Client: The target is an HTH arsR-type domain-containing protein from Archaeoglobales, and the starting binder is an antibody Fv with a heavy chain (HC) and a light chain (LC). Which surface does the antibody cover?

Target sequence: MIICRKYFMEILLLLDESPMSFNELARVLKAYPDTLTRRLKEMKNAGLITDSRREGKLRYELTEKGRKAAKLVKDLRRILDELNEVIQE

Starting HC and LC sequences: VH: DVQLVESGGGLVQPGGSRKLSCSASGFKLRYYVIHWVRQAPEKGLEWVAYINSWVGAKYYADTVKGRFTISRDDPKNTLFLQMTSLRSEDTAMYYCVRRDTSGRGDDVYFWGQGTTLTVSS VL: DIVMTQATSSVPVTPGESVSISCRSSKSVVDSQGNNYLYWFLQRPGQSPQLLIYRGSNRASGVPDRFSGSGSGTAFTLTISRLEAEDVGVYYCMQGYELPYTFGAGTKLELK

Predicted structure:
């Protein structure tokens, strides 16, 4: 499942906050370029993100579908955070 | 009730260091984008830094990059701004600001009351 | 950096009038999907800034309908109809489209 792939959830969370370039995403995620390229292509093919060129700069943006997915990822992360707190009591 | 309380300001000499704190209540800082924004009397509002929700990635304005460090202590629900090599132009009221990106039509920016830093000899 | 310009620094006002405050950005702050990253804040005397308008035209919770935001791309307007004395203060626009996030210099509304 794509949702279990490296960087999938993090990319949704980051792009929900603002559009970002490949280099910005790679730096923040400390991502291997090949893995990040593959992930972004998969997410674009799934209709979750799109790219646009403005003033010669390529940036990734969430689609409406991507924003819905990001909202669900936020809920999932809150549940995982609560589970981890229980485990560490 | 949602509350943000900044502290740790005061008078500091040029070249000095200071750590600002922002204590949050009524919500977990980790769930939101949290900013530091400063307001100098003559320069208006200037974004300083933020730490993003969950991933915890950190971003800085060029004017403070290399001198300031934003951090978040999740167990204490407290945000910090560690400042070093302070200059007179860092003199400002410093605000802790929460951004909600939940997409419910409430893209809320909630501001604390601020803490004043004065950098002067 | 995206420069946010509020050409007017101060506007003397009278309660009951309509007033418009302009903000221009050096680059578009609306993305290719139509998402608007323009925000308006009011700082009343002695207070922290508070959000008035998010995403260009949406009123924040509790903001009266006499406040309206409009515009797109690089040009934005905050309009206050039937201005009240409590509306005095400094109005700032801000872009959240790209880092570093930037503010206009502010437009002060003050009673004549």

Consultant: Numbering runs sequentially along each chain. In the modelled complex, HC sits over the target's helices. Its CDR-H2 lies on a greasy patch, Leu13 and Leu14, with Arg77 and Arg78 alongside, while HC Lys28 and Arg30 face the acidic Asp81 and Glu85. LC covers a more polar area around the target's Pro19, Arg54, Glu55, Arg59, Glu61 and Arg67. All of this, structures and binding effects alike, is computed, and only experiments could confirm it.

Client: Start with HC Tyr31His. Tyr31 packs on the target's Arg78 and hydrogen-bonds to Asp81. Does this variant represent an improvement in predicted binding?

Consultant: No; predicted binding is neither better nor worse, so the parent sequence stays. His31 keeps both contacts, though HC Lys28 loses its salt bridge with Asp81. Both side chains are aromatic and polar, which may be why they behave alike here.

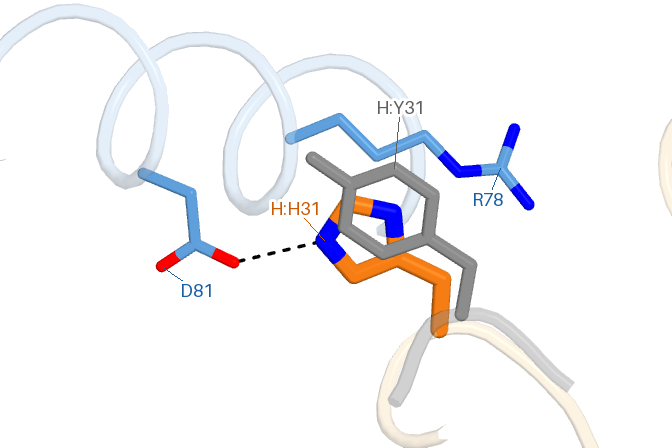
Close-up of HC Tyr31His, with the old side chain in gray, the new one in orange, and the target's Arg78 and Asp81 in blue. The close-ups each come from a single predicted structure, whose polar contacts are dashed; the text follows the consensus of the predictions, so the two can differ.

Client: Next, HC Trp54Leu with Val55Ile. Trp54 packs on the target's Leu13, Arg77, Arg78 and Asp81; Val55 packs on Glu10, Leu13 and Leu14. Does the double variant outperform the parent sequence at predicted binding?

Consultant: Yes, it outperforms by a large predicted margin and becomes the parent sequence. Leu54 packs on Leu13, Lys74, Arg77 and Arg78, and its backbone hydrogen-bonds to Arg77. Ile55 keeps all of Val55's contacts. Compact aliphatic side chains probably suit this greasy patch, but the two mutations aren't separated.

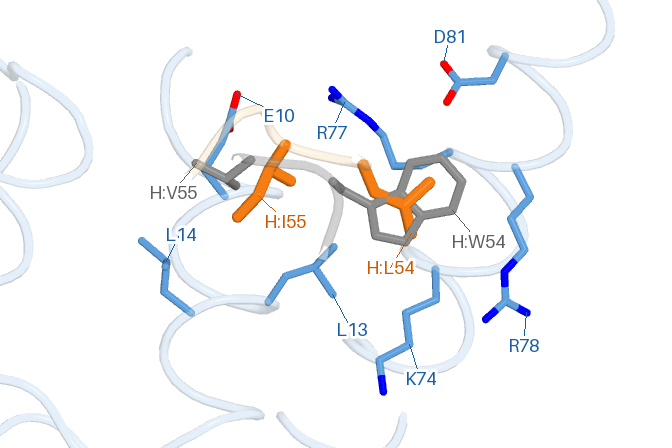
Close-up of HC Trp54Leu and Val55Ile beside the target's Leu13, Leu14, Arg77 and Arg78.

Client: Now HC Tyr31Gly with LC Tyr101Val. Tyr31 packs on the target's Arg78 and Asp81, with a backbone hydrogen bond to Arg78. LC Tyr101 packs on Ser18 and hydrogen-bonds to it and to the backbone of Glu17. Is there any predicted binding benefit?

Consultant: None. The pair is a predicted liability, and the parent sequence stands. Gly31 only grazes Arg78, and Val101 has no steady contact. Both mutations remove an aromatic ring and a hydroxyl, a likely cause, though the blame can't be divided.

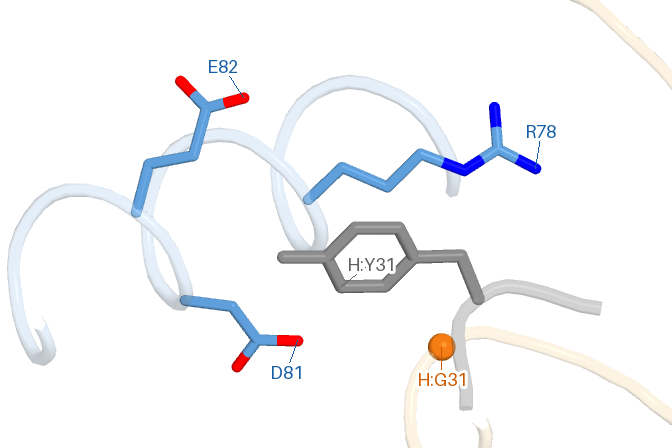
Close-up of HC Tyr31Gly beside the target's Arg78, Asp81 and Glu82.

Client: HC Leu54Pro with LC Gly96Ser? Leu54 has the packing and backbone hydrogen bond you described; LC Gly96 only brushes the target's Glu17, Ser18 and Pro19. Is this variant an improvement in predicted binding?

Consultant: No, a predicted regression, so it isn't carried forward. Pro54 keeps the backbone hydrogen bond to Arg77 but loses the packing. Ser96 still makes only slight contact. The lost aliphatic packing at position 54 is a plausible reason, but the mutations came together.

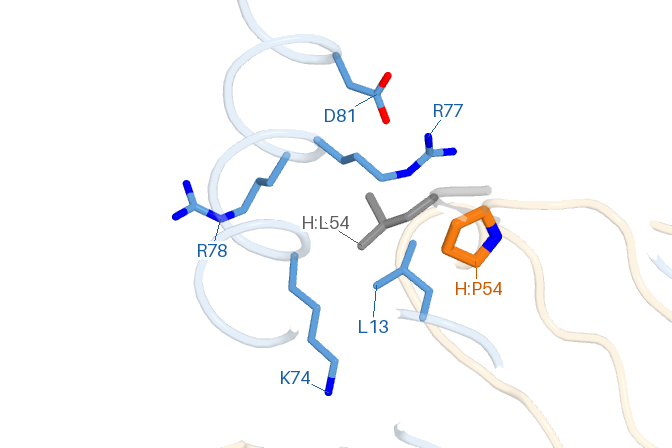
Close-up of HC Leu54Pro beside the target's Leu13, Lys74, Arg77 and Arg78.

Client: HC Val33Thr, on its own. Val33 makes only slight contact with the target's Glu17. Does the variant outperform the parent sequence in the predictions?

Consultant: No, it underperforms badly, and the parent sequence is kept. Thr33 actually gains packing and a hydrogen bond to Glu17. However, HC His35, Tyr50 and Arg99 all lose contacts with that same residue. The new polar contact may come at the expense of the group around it.

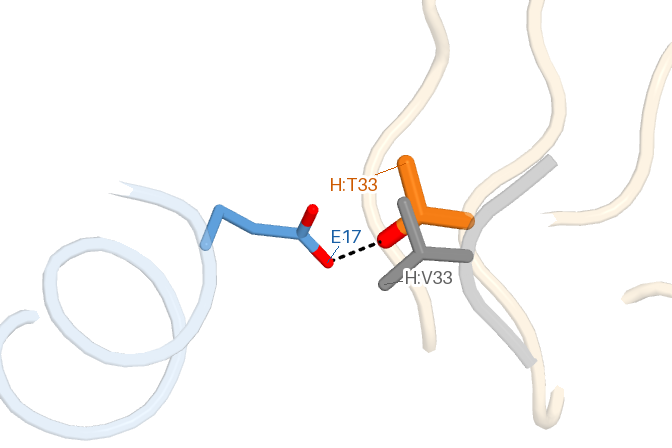
Close-up of HC Val33Thr beside the target's Glu17.

Client: On LC, Ser28Asp with Ser32Arg. Ser28 makes a backbone hydrogen bond to the target's Arg54. Ser32 hydrogen-bonds to Glu61 through both backbone and side chain. Any predicted binding benefit?

Consultant: None; the predictions make it a liability, and the parent sequence remains. Asp28 forms a salt bridge with Arg54, but Arg32 loses Glu61 and lies loosely near Ser52, Arg53 and Arg54. Placing a positive side chain near target arginines may be unfavorable, though the pair leaves that unproven.

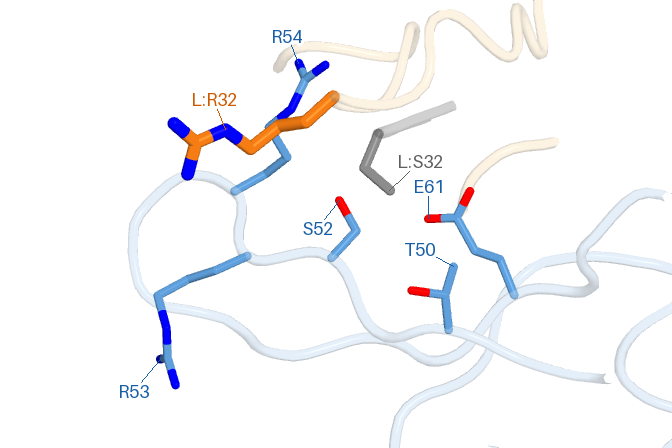
Close-up of LC Ser32Arg beside the target's Ser52, Arg53, Arg54 and Glu61.

Client: HC Ala57Gly with Tyr59Trp? Ala57 touches the target's Leu14 and Val28 lightly, and Tyr59 packs on Met20, Glu24 and Val28. Does this variant improve predicted binding?

Consultant: No, it is a predicted regression and is dropped. Trp59 finds no steady contact, and Gly57 merely skims Val28. HC Arg99 also lets go of Glu17. The bulkier Trp may fit poorly here, but Gly57 could contribute too.

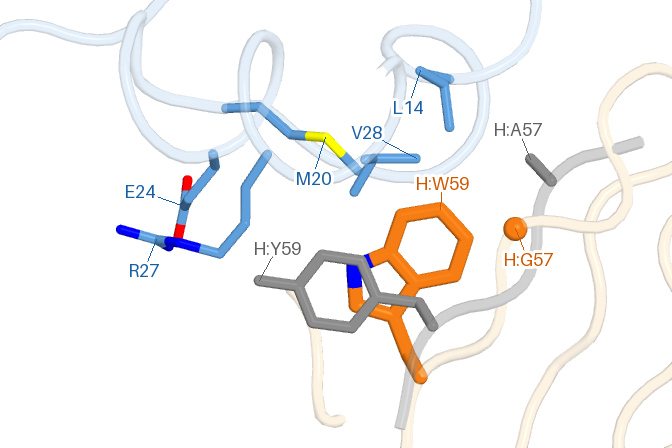
Close-up of HC Ala57Gly and Tyr59Trp beside the target's Leu14, Met20, Glu24 and Val28.

Client: LC Asn35Asp with Tyr97Gln. Asn35 sits lightly against the target's Leu62 and Arg67; Tyr97 packs on Pro19, Arg54 and Arg59. Does the variant outperform the parent sequence at predicted binding?

Consultant: No, it is expected to underperform, and the parent sequence holds. Asp35 has no steady contact, and Gln97 is only loosely placed near Ser18, Pro19, Arg54 and Glu61. New salt bridges appear elsewhere, from HC Arg104 to Glu64 and from LC Glu98 to Arg54, while HC Arg99 loses Glu17. With changes this scattered, the contacts don't isolate a cause.

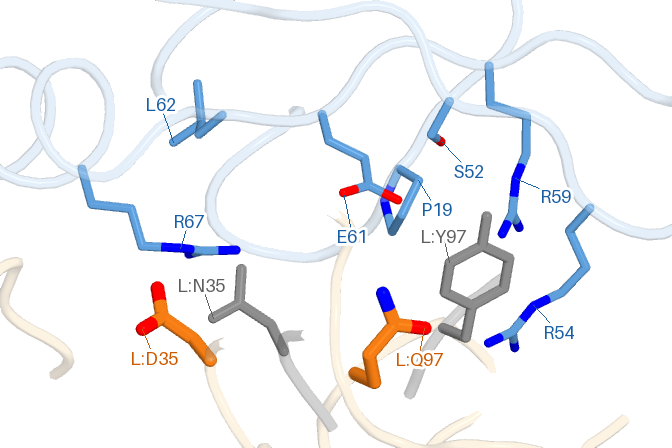
Close-up of LC Asn35Asp and Tyr97Gln beside the target's Pro19, Arg54, Arg59 and Arg67.

Client: HC Leu54Gly with LC Asp31Ile. Leu54 still packs on the target's Leu13, Lys74, Arg77 and Arg78. LC Asp31 lies against Glu61, a like charge. Is there any predicted benefit?

Consultant: None; it's a severe predicted liability, and the parent sequence stays. LC Ile31 gains packing on Pro19 and Ser52, plus a backbone hydrogen bond to Ser52. Gly54, however, barely reaches Arg77, and neighboring Ile55 loses Glu10, Leu13 and Leu14. Losing the side chain at 54 is the likelier problem, though not an isolated one.

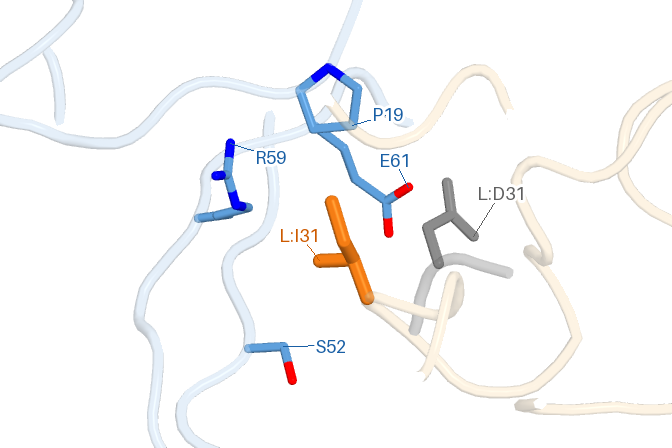
Close-up of LC Asp31Ile beside the target's Pro19, Ser52, Arg59 and Glu61.

Client: Return to HC Tyr31His, now in the current parent sequence. Tyr31 packs on the target's Arg78 and Asp81, with a backbone hydrogen bond to Arg78. Is it an improvement this time?

Consultant: Yes, a predicted improvement, and it is carried forward. His31 keeps those contacts and adds a hydrogen bond to Asp81, while HC Arg30 now packs on Asp81 as well. Histidine can carry a positive charge, which may suit this acidic spot. The same mutation is neutral in the starting sequence, so its value seems to depend on its surroundings.

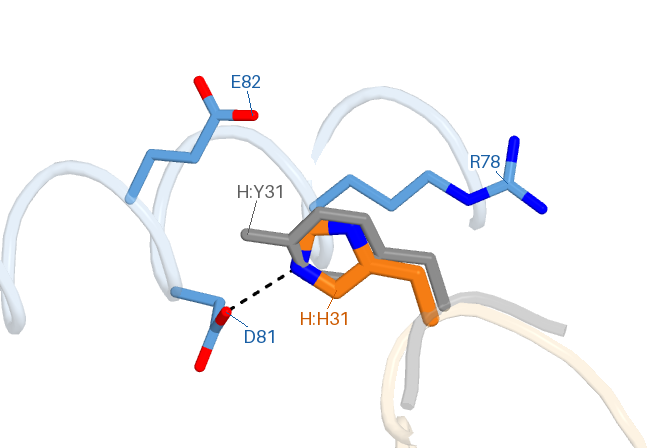
Close-up of HC Tyr31His in the updated parent sequence, beside the target's Arg78, Asp81 and Glu82.

Client: HC Asn52Met with LC Tyr37Phe? Asn52 touches the target's Leu13 lightly. LC Tyr37 packs on Pro19 and hydrogen-bonds to Arg67. Does the variant outperform the parent sequence in predicted binding?

Consultant: No, it falls far short in the predictions, and the parent sequence is unchanged. Met52 packs on Leu13 and Leu14, but HC Leu54 loses Leu13, Lys74 and its backbone hydrogen bond to Arg77. LC Phe37 packs on Arg67 but has no hydroxyl for the hydrogen bond. The larger Met may crowd Leu54; either mutation could be responsible.

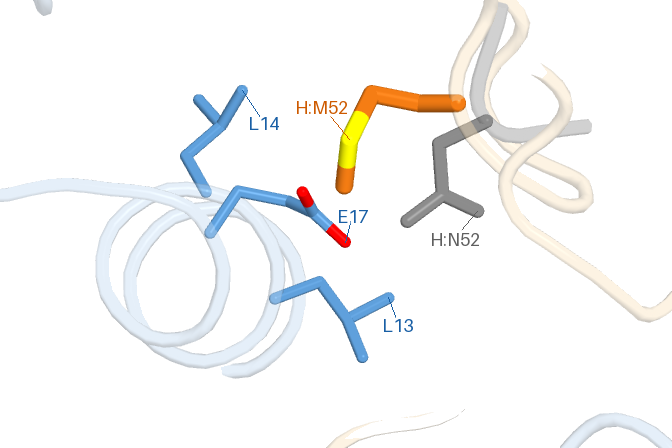
Close-up of HC Asn52Met beside the target's Leu13, Leu14 and Glu17.

Client: LC Val29Tyr alone. Val29 only grazes the target's Arg54. Any predicted binding benefit?

Consultant: None; it's a predicted liability, so Val29 stays. Tyr29 packs on Arg54 and adds a backbone hydrogen bond to it, yet HC Leu54 loses Arg78 and HC Tyr59 loses Met20. Those losses are far from the mutation, and the contacts don't really explain the result.

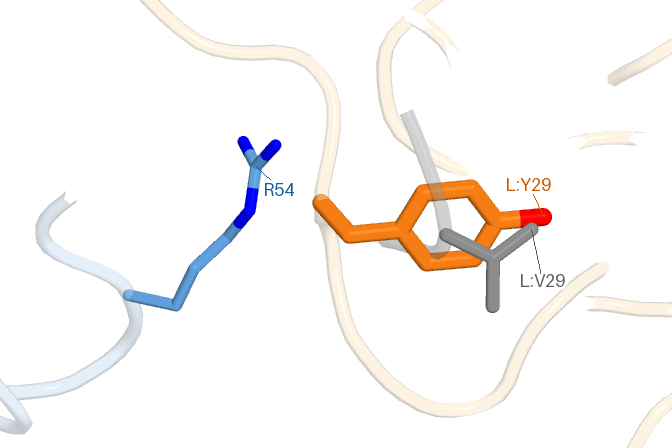
Close-up of LC Val29Tyr beside the target's Arg54.

Client: HC Val33Asn with LC Tyr97Trp. Val33 skims the target's Glu17, and LC Tyr97 packs on Pro19, Arg54 and Arg59. Does this variant improve predicted binding?

Consultant: No, a predicted regression, and the parent sequence remains. Asn33 packs on and hydrogen-bonds to Glu17, while Trp97 trades Arg59 for Glu61. Meanwhile HC Leu54 loses Lys74 and Arg78, and Ile55 loses Leu13. As with Thr33, a polar side chain reaches Glu17 without a predicted gain, perhaps because packing nearby suffers.

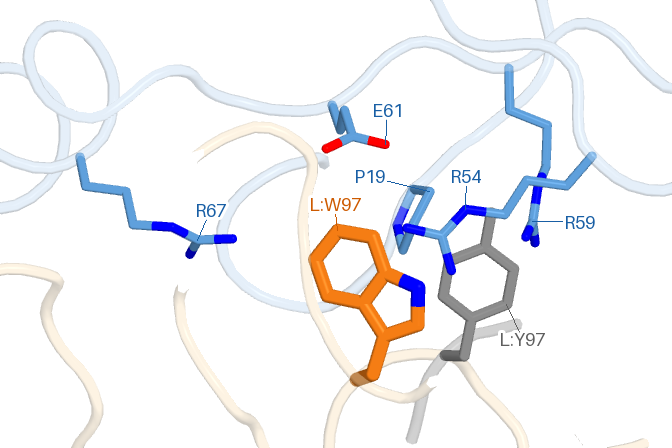
Close-up of LC Tyr97Trp beside the target's Pro19, Arg54, Arg59 and Glu61.

Client: HC Gly56Asn with Tyr59Arg. Gly56 has no steady contact; Tyr59 packs on the target's Met20, Glu24 and Val28. Does the variant outperform the parent sequence at predicted binding?

Consultant: Yes, it is predicted to outperform and becomes the parent sequence. Arg59 forms a salt bridge with Glu24 and still packs on Met20, giving up Val28. Asn56 makes no steady contact. HC Arg99 loses Glu17, so not every change is a gain. Opposite charges at Arg59 and Glu24 offer a likely reason, though Asn56 isn't ruled out.

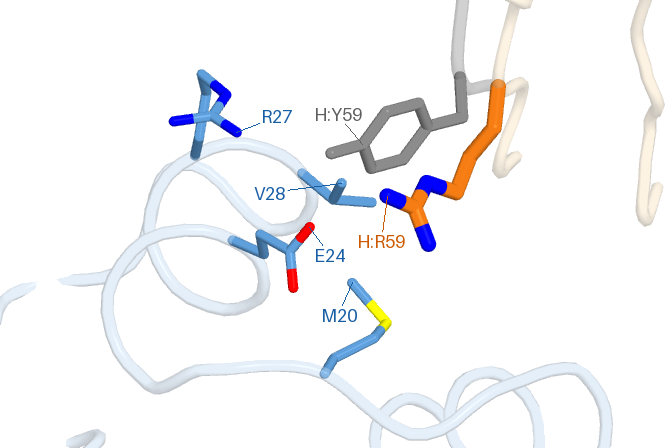
Close-up of HC Tyr59Arg beside the target's Met20, Glu24, Arg27 and Val28.

Client: HC Asn52Ala with LC Leu99Phe? Asn52 touches the target's Leu13 lightly, while LC Leu99 packs on Ser18 and makes a backbone hydrogen bond to it. Any predicted benefit?

Consultant: None; it's a heavy predicted liability, and the parent sequence stays. Ala52 only skims Leu14, and Phe99 has no steady contact. HC His35 also stops packing on Glu17. The larger Phe may not fit beside Ser18, but Ala52 could share the blame.

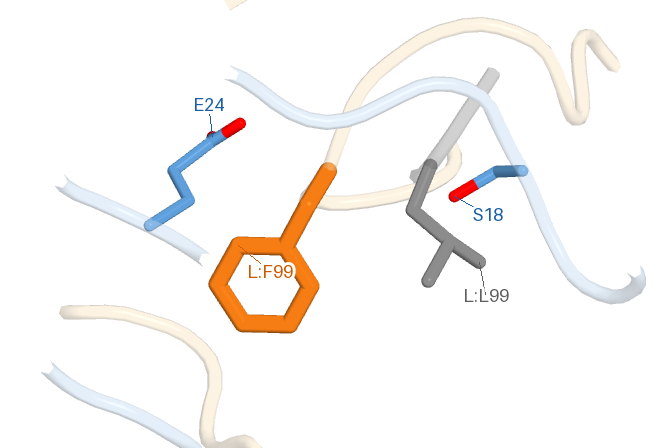
Close-up of LC Leu99Phe beside the target's Ser18 and Glu24.

Client: LC Tyr97Lys alone. Tyr97 now packs on the target's Pro19, Arg54 and Glu61, with hydrogen bonds to Arg54 and Glu61. Is this an improvement in predicted binding?

Consultant: No; predicted binding is about the same, so Tyr97 is retained. Lys97 makes only loose contacts, with Glu17, Ser18, Pro19 and Glu61. LC Glu98 gains a salt bridge with Arg54, which may offset the loss.

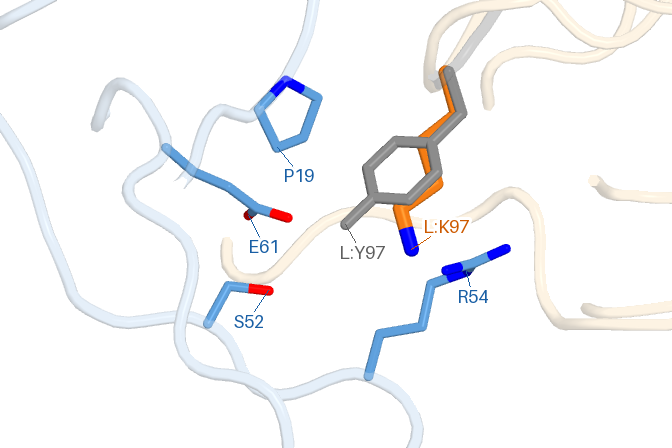
Close-up of LC Tyr97Lys beside the target's Pro19, Ser52, Arg54 and Glu61.

Client: HC His31Tyr with Ile55Ala. His31 packs on the target's Arg78, Asp81 and Glu82 and hydrogen-bonds to Asp81, with a backbone hydrogen bond to Arg78. Ile55 packs on Glu10, Leu13 and Leu14. Does the variant outperform the parent sequence in the predictions?

Consultant: No, it underperforms by a wide predicted margin, and the parent sequence is kept. Tyr31 retains only packing on Arg78 and Asp81, and Ala55 has no steady contact. Ala is probably too small to fill Ile55's place, though reverting His31 may also cost something.

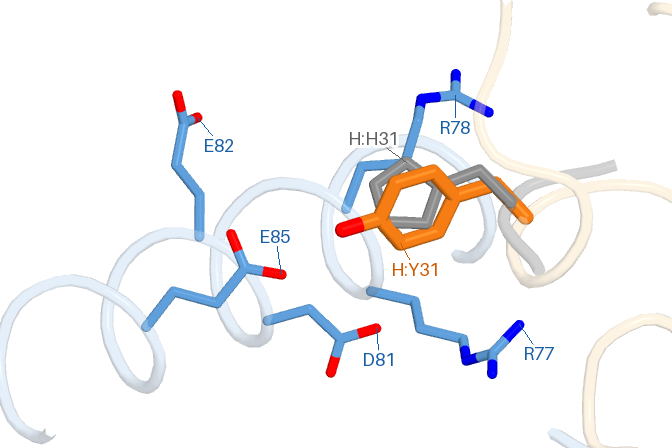
Close-up of HC His31Tyr beside the target's Arg77, Arg78, Asp81 and Glu82.

Client: So which design comes out best overall?

Consultant: The one carrying HC Tyr31His, Trp54Leu, Val55Ile, Gly56Asn and Tyr59Arg, with LC unchanged. It is predicted to bind far better than the starting design.

Final HC and LC sequences: VH: DVQLVESGGGLVQPGGSRKLSCSASGFKLRHYVIHWVRQAPEKGLEWVAYINSLINAKRYADTVKGRFTISRDDPKNTLFLQMTSLRSEDTAMYYCVRRDTSGRGDDVYFWGQGTTLTVSS VL: DIVMTQATSSVPVTPGESVSISCRSSKSVVDSQGNNYLYWFLQRPGQSPQLLIYRGSNRASGVPDRFSGSGSGTAFTLTISRLEAEDVGVYYCMQGYELPYTFGAGTKLELK

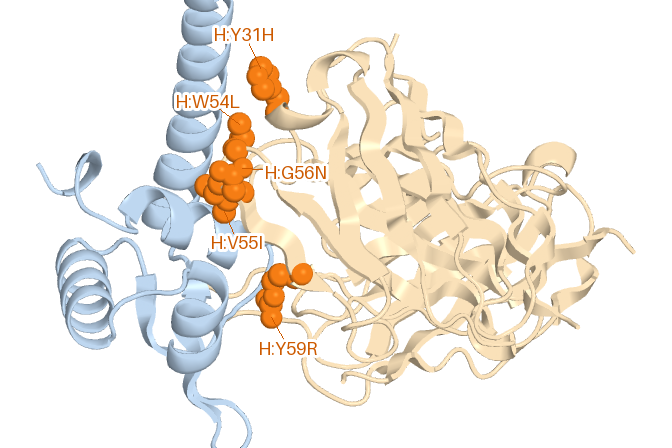
The whole final complex, with the target in pale blue, the binder in pale orange, and the side chains that differ from the start as orange spheres.

Client: What does this target want from a binder?

Consultant: The predictions favor compact aliphatic side chains at HC 54 and 55, over the target's Leu13 and Leu14. Pro or Gly at 54, or Ala at 55, gives up that packing, and each appears in a losing pair. HC 31 favors a polar aromatic residue near Asp81, with His ahead of Tyr once 54 and 55 have changed. HC Lys28 and Arg30 add positive charge facing Asp81, Glu82 and Glu85. At HC 59, Arg suits Glu24, although its gain came with Asn56.

Keep HC Val33: Thr alone is much worse, and Asn loses as part of a pair, even though both reach Glu17. Keep HC Asn52 too, since Met and Ala both appear in poor pairs. On LC, the predictions favor leaving Val29 alone and, less certainly, keeping Ser32 by Glu61, Tyr37 by Arg67, and Leu99 and Tyr101 by Ser18 and Glu17. LC 97 looks more tolerant, as Lys matches Tyr there. Above all, avoid judging a mutation by its own new contacts, because several gain some locally while the rest of the interface loses more.